# Editing a minibinder against yippee-like protein At4g27745

Target, protein yippee-like At4g27745 from Andrographis paniculata (possibly one domain of it): MDDMAEVSAALPKTRIYSCCNCKNLIAFHNQIIPGDFQGRHGSAFLFSHAMNIRLGRSRHRKLTTGEYILADIYCEDCNSLLGWKFLLAEDDSEKYKEGNFLLDTSKVAEVEDED

Starting binder, 77 residues: MTQEEAVERLRELIKLLDPRNSEIKIAVRHQIRSGNFRPTKLENLIGEVKARRPRSNQKAIVDEIIEMIRILVKLAQ

Folding the sequences together gives this model.
């Protein structure tokens, strides 16, 4: 019995994240940075890349994990506020966030890519 | 060409994409599912993928995908 081919065919499906309001494609699951993150409205995902977005002006913000310079992320189609981009993290332990996109779980929907 | 024929052709074309172009395949499937065809957004994604993976070599397939998406936009008007 050759079961190894069937196991390979059952490998994980790719997931995407779309704007909850207008379904615009925002991010791919394979670009997620693991961790427990908090955004404006609770839980958030951190992504190394986001697409189809517009950035707001930079501003200084003090969060529970330290001080940052952030830019808000807007959906480029419907202008919904999705999260923020970390432009600068003042604490050395938080520097890994710089350049990355934080998306609130309440503002993006996780959708499985199915054939 | 009908909408159904163009969508069927898109499904055939994305099956020809190799794993380096998986993001393009997924984005096309997303547009098919939503019925919201956006050639400019797909072109932007293609550019981003090429910037990250400069050795992408499936230009003819990708070009035909864009053409089918443009046809679908015209059919919806």

The target site centers on a nonpolar patch formed by strand residue F28 and loop residue M51. Around it lie polar loop residues, including T14, N24, N30, Q31 and H49, and two acidic groups, E76/D77 and D113 to D115. The binder meets this surface mainly with helices 2 and 3. All structures here are modeled, so every effect on binding is a prediction.

## The central patch and its acidic rim

The first candidate combines E23->K, I26->L and R52->W. Binder E23 rests on target F28 and hydrogen-bonds to Q31, I26 lies against target T14, F28 and D113, and R52 grazes target Q31 and H49. The candidate is less likely to bind, by the model. It has no reliable placement, and the charge reversal cannot be separated from the two changes in shape.

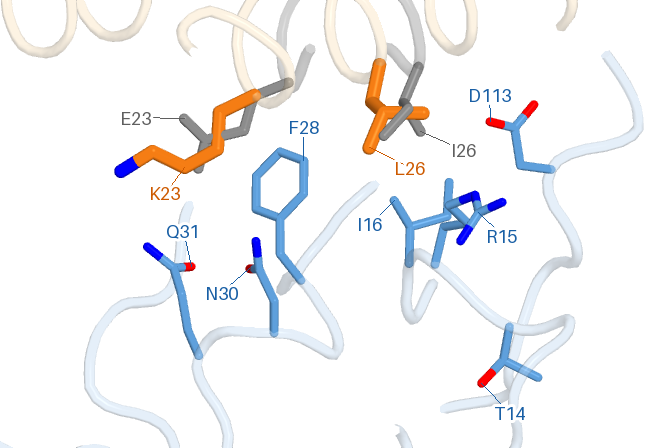
I26->L and E23->K near target T14, F28 and Q31, with old side chains gray, new ones orange and target residues blue. In every panel, a dashed line is a polar contact in that particular model; a bond that most other predictions lack is treated as absent in the text.

T2->S, Q3->R and P39->V replace binder residues with no lasting target contact. The score is essentially unchanged. The new residues also stay clear, while binder K41 trades its salt bridge to target E76 for a hydrogen bond to N24. The start remains the running best.

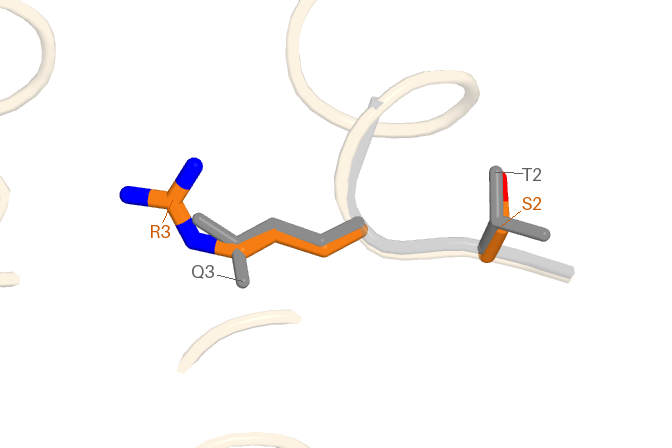
T2->S and Q3->R, with the old binder overlaid on the new pose and no target residue nearby.

K41->R alters a helix 3 lysine that touches target N52 and pairs with E76 and D77. This edit is expected to hurt, and the model finds no dependable pose. Since the charge is retained, the broader tip of arginine may fit this spot poorly.

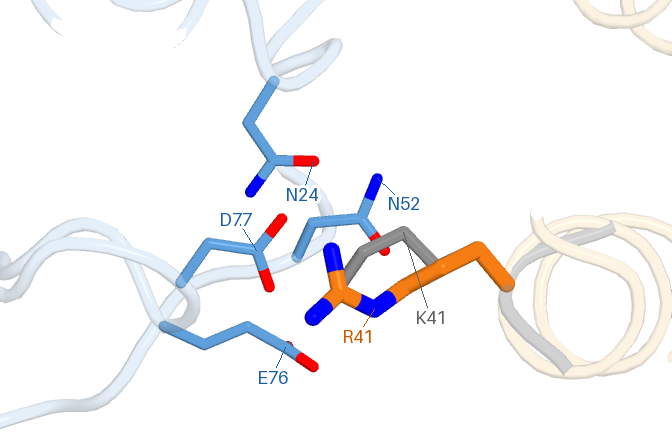
K41->R, overlaid on the earlier pose, beside target N52, E76 and D77.

E23->M, R38->E and E48->Q come together. Besides the E23 contacts, they involve the salt bridge from binder R38 to target D77 and the hydrogen bond and packing of binder E48 on target H49. The candidate is about as likely to bind, by the model, and is not kept. M23 still covers target F28, E38 disengages and Q48 meets target M51. The pose shifts, and new contacts with target L11, T14 and D115 may offset the losses.

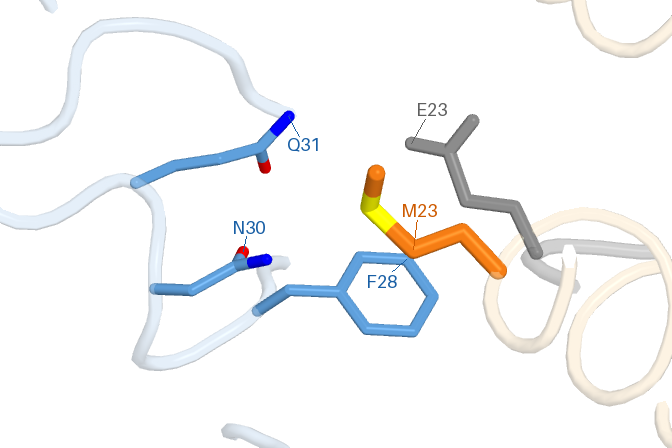
E23->M beside target F28, N30 and Q31.

I26->S shrinks the binder side chain lying on target T14, F28 and D113. No real change is expected, and isoleucine stays. Serine touches T14 and hydrogen-bonds to its backbone, perhaps compensating for the lost packing and for the vanished bond between binder E23 and target Q31.

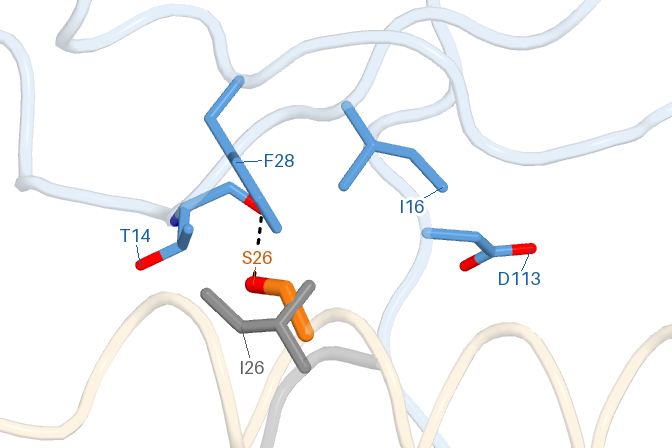
I26->S among target T14, I16, F28 and D113.

E23->L, I26->W and K41->H change two binder residues on target F28 and the lysine paired with target E76 and D77. The result is inferior by the score, with no settled pose. Tryptophan could crowd the patch and histidine is mostly uncharged, but neither effect is isolated.

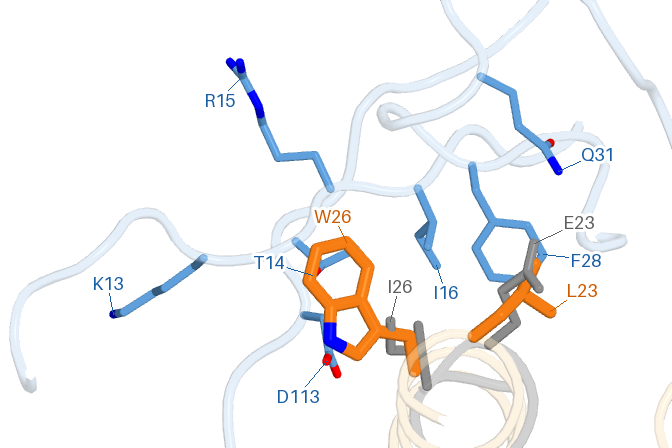
I26->W and E23->L, overlaid on the earlier pose, near target T14, F28 and Q31.

Next are E23->A, R29->K and L45->F. Binder E23 contacts target F28 and Q31, R29 pairs with target D113 and touches D115, and L45 covers target F28 and M51. Together the edits are expected to hurt. The binding position becomes uncertain, so contacts cannot show which edit is responsible.

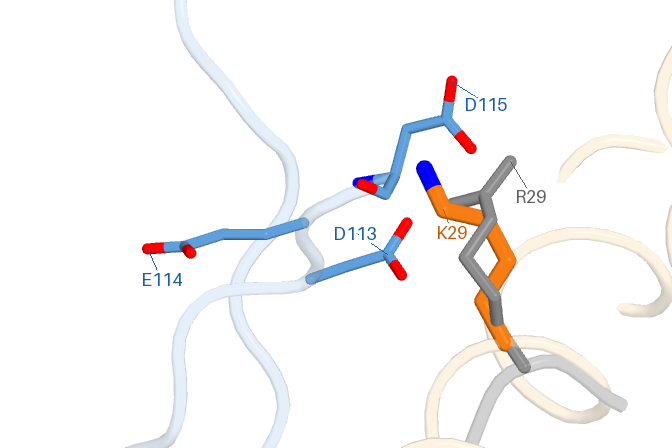
R29->K, overlaid on the earlier pose, beside target D113, E114 and D115.

## Helix 2 beside target L25 and F28

R20->Q, A27->L and Q31->A act on binder residues that contribute little contact: A27 just brushes target L25, and the others have no regular partner. This candidate is far more likely to bind, by the model, and becomes the running best. L27 lies on target F28, while Q20 and A31 stay free. The pose shifts: binder P19 reaches target L11, S22 bonds to target T14, and E23 switches from target Q31 to N30. Binder K41 loses target N52 and E76. Added nonpolar packing from leucine is a plausible cause, although the three edits share the credit.

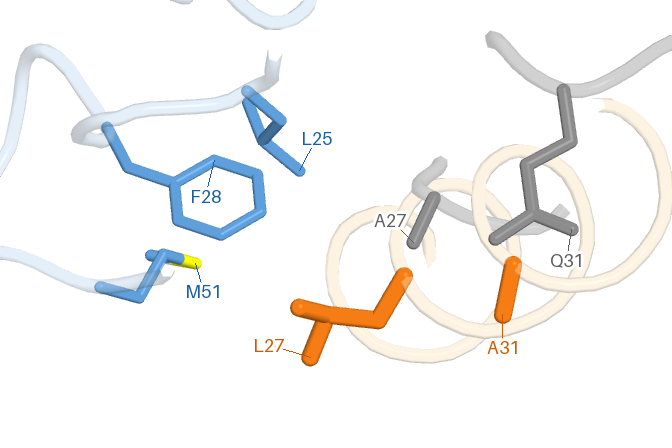
A27->L and Q31->A, with target L25, F28 and M51.

E23->V replaces the glutamate that now touches target F28 and bonds to N30. It is expected to hurt greatly. Valine keeps the F28 contact but cannot make the hydrogen bond. Because methionine was tolerated in an earlier combination, the cause may also lie in valine's short, branched shape, which suits helices poorly.

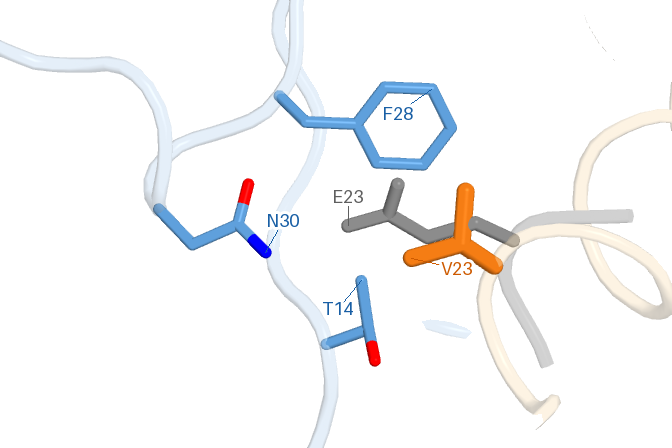
E23->V near target T14, F28 and N30.

L27->W enlarges the binder leucine on target F28. The candidate is far inferior by the score and lacks a trustworthy pose. The rigid double ring is probably too large for this space.

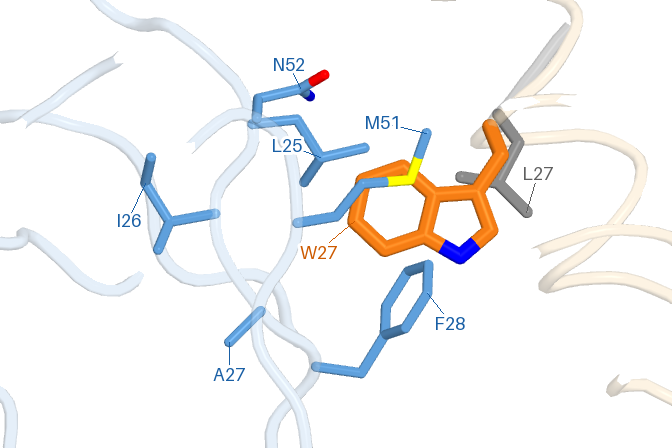
L27->W among target L25, F28, M51 and N52.

R29->E, H30->L and E48->D are applied together. Binder R29 pairs with target D113 and bonds to the E114 backbone, H30 lies on target N24 and L25, and E48 engages target H49 and M51. By the model, binding becomes much less likely, and no clear placement emerges. A glutamate facing the target's acidic tail should be repelled, though the other edits may contribute.

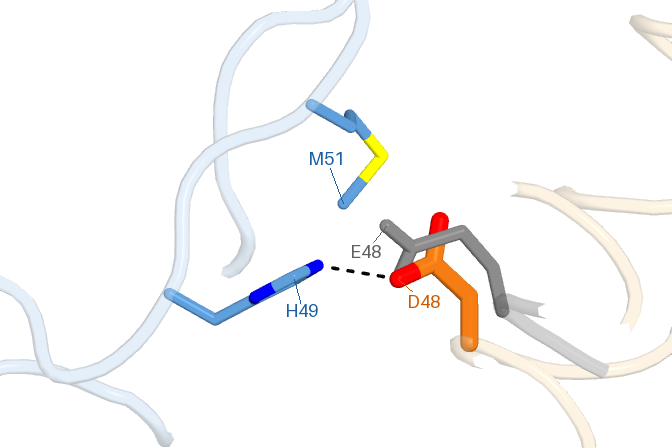
E48->D beside target H49 and M51.

L27->F puts a single aromatic ring in place of the leucine contacting target F28. A large penalty is expected. Binder F27 lies against target L25 and M51 instead of F28, suggesting that the ring cannot occupy leucine's place.

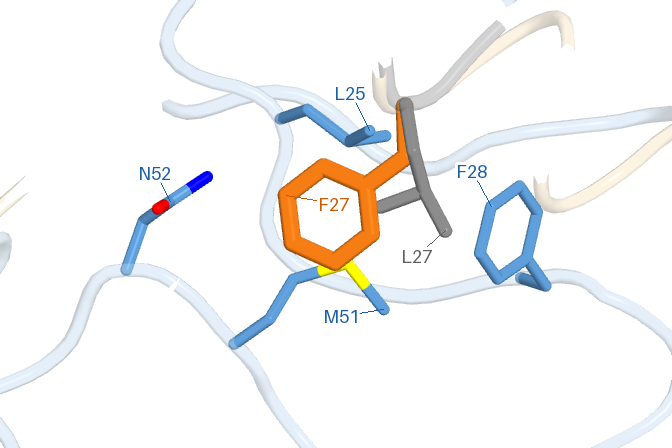
L27->F among target L25, F28, M51 and N52.

## The margins and the return to F28

T2->S, now alone, changes a binder residue that makes no sustained target contact. The candidate is level by the score and is not carried forward. Serine is likewise unengaged, and binder K41 regains target E76 without evident benefit.

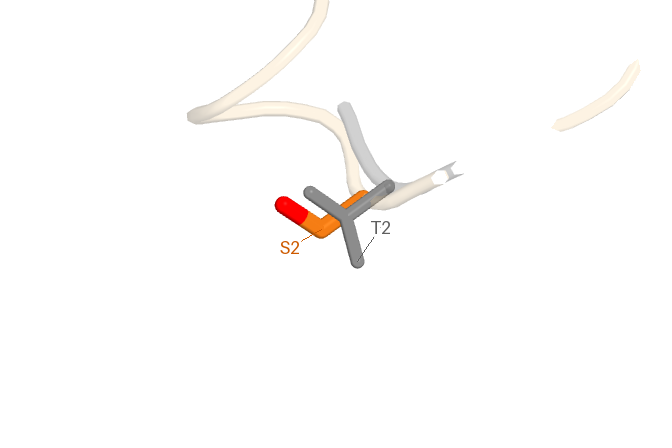
T2->S, with no target residue close enough to draw.

A31->R lengthens a helix 2 residue that has no steady partner on the target. The candidate is superior by the score and becomes the running best. R31 only skims target N52, while binder H30 gains a hydrogen bond to target N24 and K41 pairs again with target E76. The benefit may be indirect or reflect added positive charge near an acidic surface; the arginine's own contact explains little.

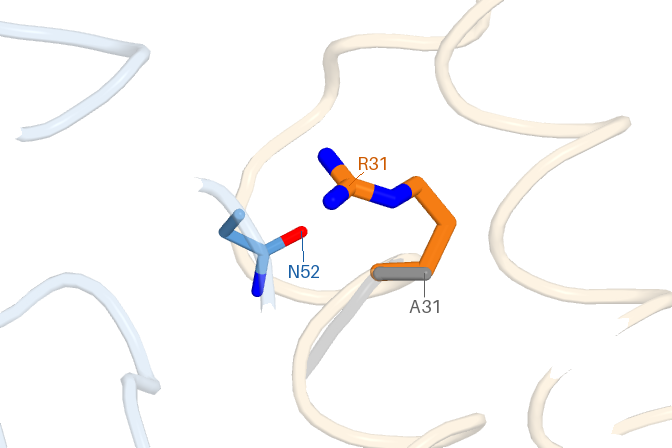
A31->R beside target N52.

P19->L, R29->I and E48->K replace binder residues that respectively touch target L11, pair with D113 and D115, and engage H49 and M51. The model rates this candidate much less likely to bind and cannot place it reliably. Isoleucine cannot form the salt bridges, and position 48 reverses charge, so several causes are possible.

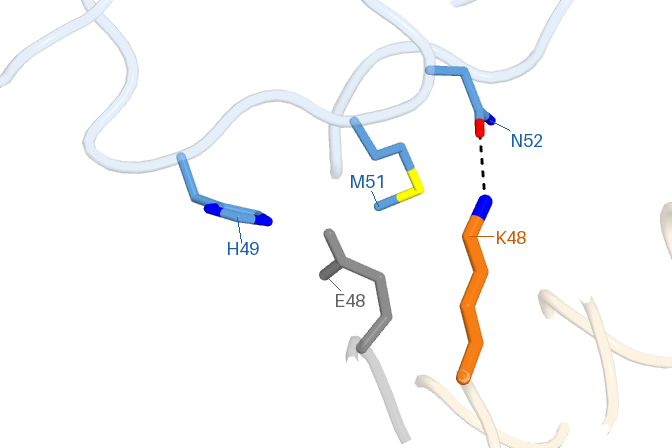
E48->K near target H49, M51 and N52.

L27->F is tried with R31 present, again replacing the leucine on target F28. It is far inferior by the score. This time no firm pose appears, reinforcing the inference that aromatic rings fit binder position 27 badly.

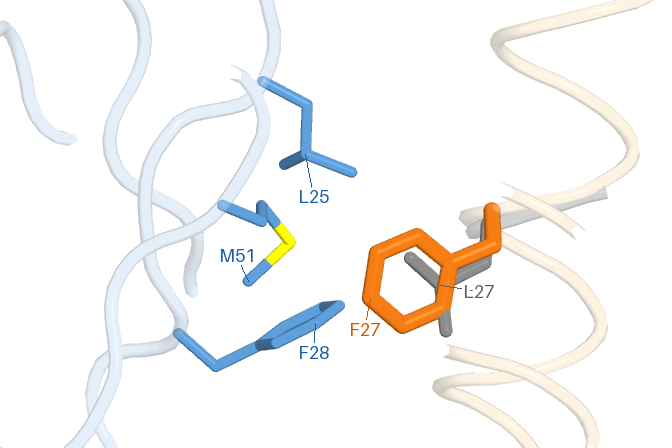
L27->F beside target L25, F28 and M51.

S22->K, R29->I and R31->S alter the binder's hydrogen bond to target T14, its salt bridges to D113 and D115, and its light touch on N52. The combination is expected to hurt considerably. K22 bonds to target T14 and the P12 backbone and pairs with D113, but I29 and S31 have no stable contacts. Binder H30 loses target N24, and R38 replaces K41 at target E76. The lysine's new contacts apparently do not make up for the other changes.

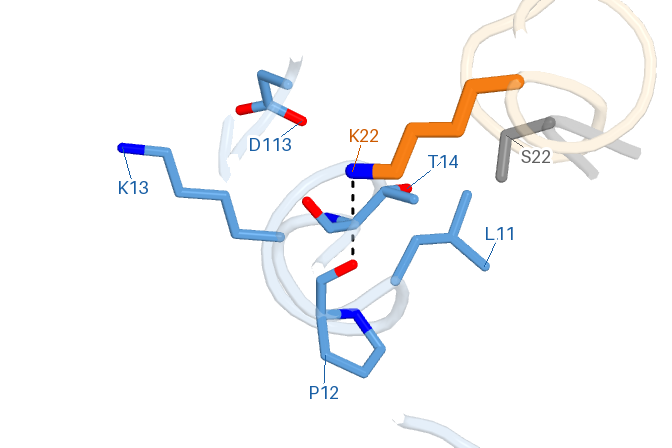
S22->K near target P12, T14 and D113.

R52->Y changes a helix 3 arginine that now lies on target F28. The candidate is far less likely to bind, by the model. Tyrosine keeps that contact and adds a hydrogen bond to target Q31, while binder E48 loses target M51. Lost charge or flexibility may matter, but the contacts do not explain so large an effect.

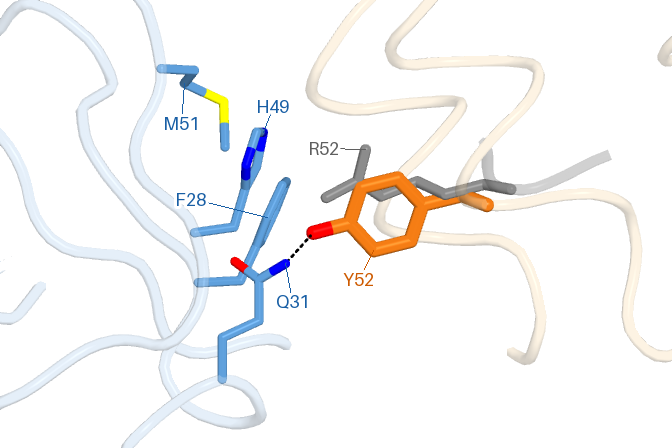
R52->Y among target F28, Q31, H49 and M51.

## The interface as a whole

The best design carries R20->Q, A27->L and Q31->R, the last reached through alanine. It has a confidently modeled interface and is far more likely to bind than the start, by the model.

Final binder: MTQEEAVERLRELIKLLDPQNSEIKILVRHRIRSGNFRPTKLENLIGEVKARRPRSNQKAIVDEIIEMIRILVKLAQ

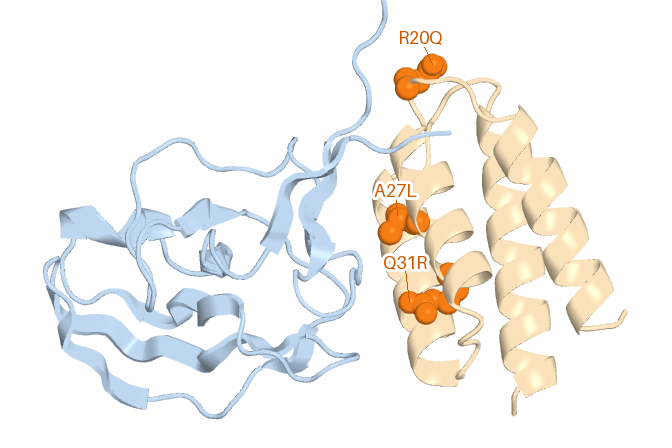
The final complex, with the target pale blue, the binder pale orange and side chains that differ from the start as orange spheres.

The predictions favor a binder that surrounds target F28 with nonaromatic side chains: E23, I26, L27 and R52. Position 27 suits leucine, and position 23 suits a long side chain, with glutamate also bonding to target N30. Position 26 tolerates serine in the starting pose.

Around that center, the predictions favor basic residues facing the acidic groups: binder K25 and R29 at the target's D113 to D115 tail, and K41 at E76 and D77. Arginine is also preferred to alanine at binder position 31. Binder S22, H30 and E48 supply hydrogen bonds to target T14, N24 and H49, though none is tested alone.

The edits to avoid, by the model, are phenylalanine or tryptophan at binder position 27, valine at 23, arginine at 41 and tyrosine at 52. Replacing R29 also looks risky, although that evidence comes entirely from combined edits.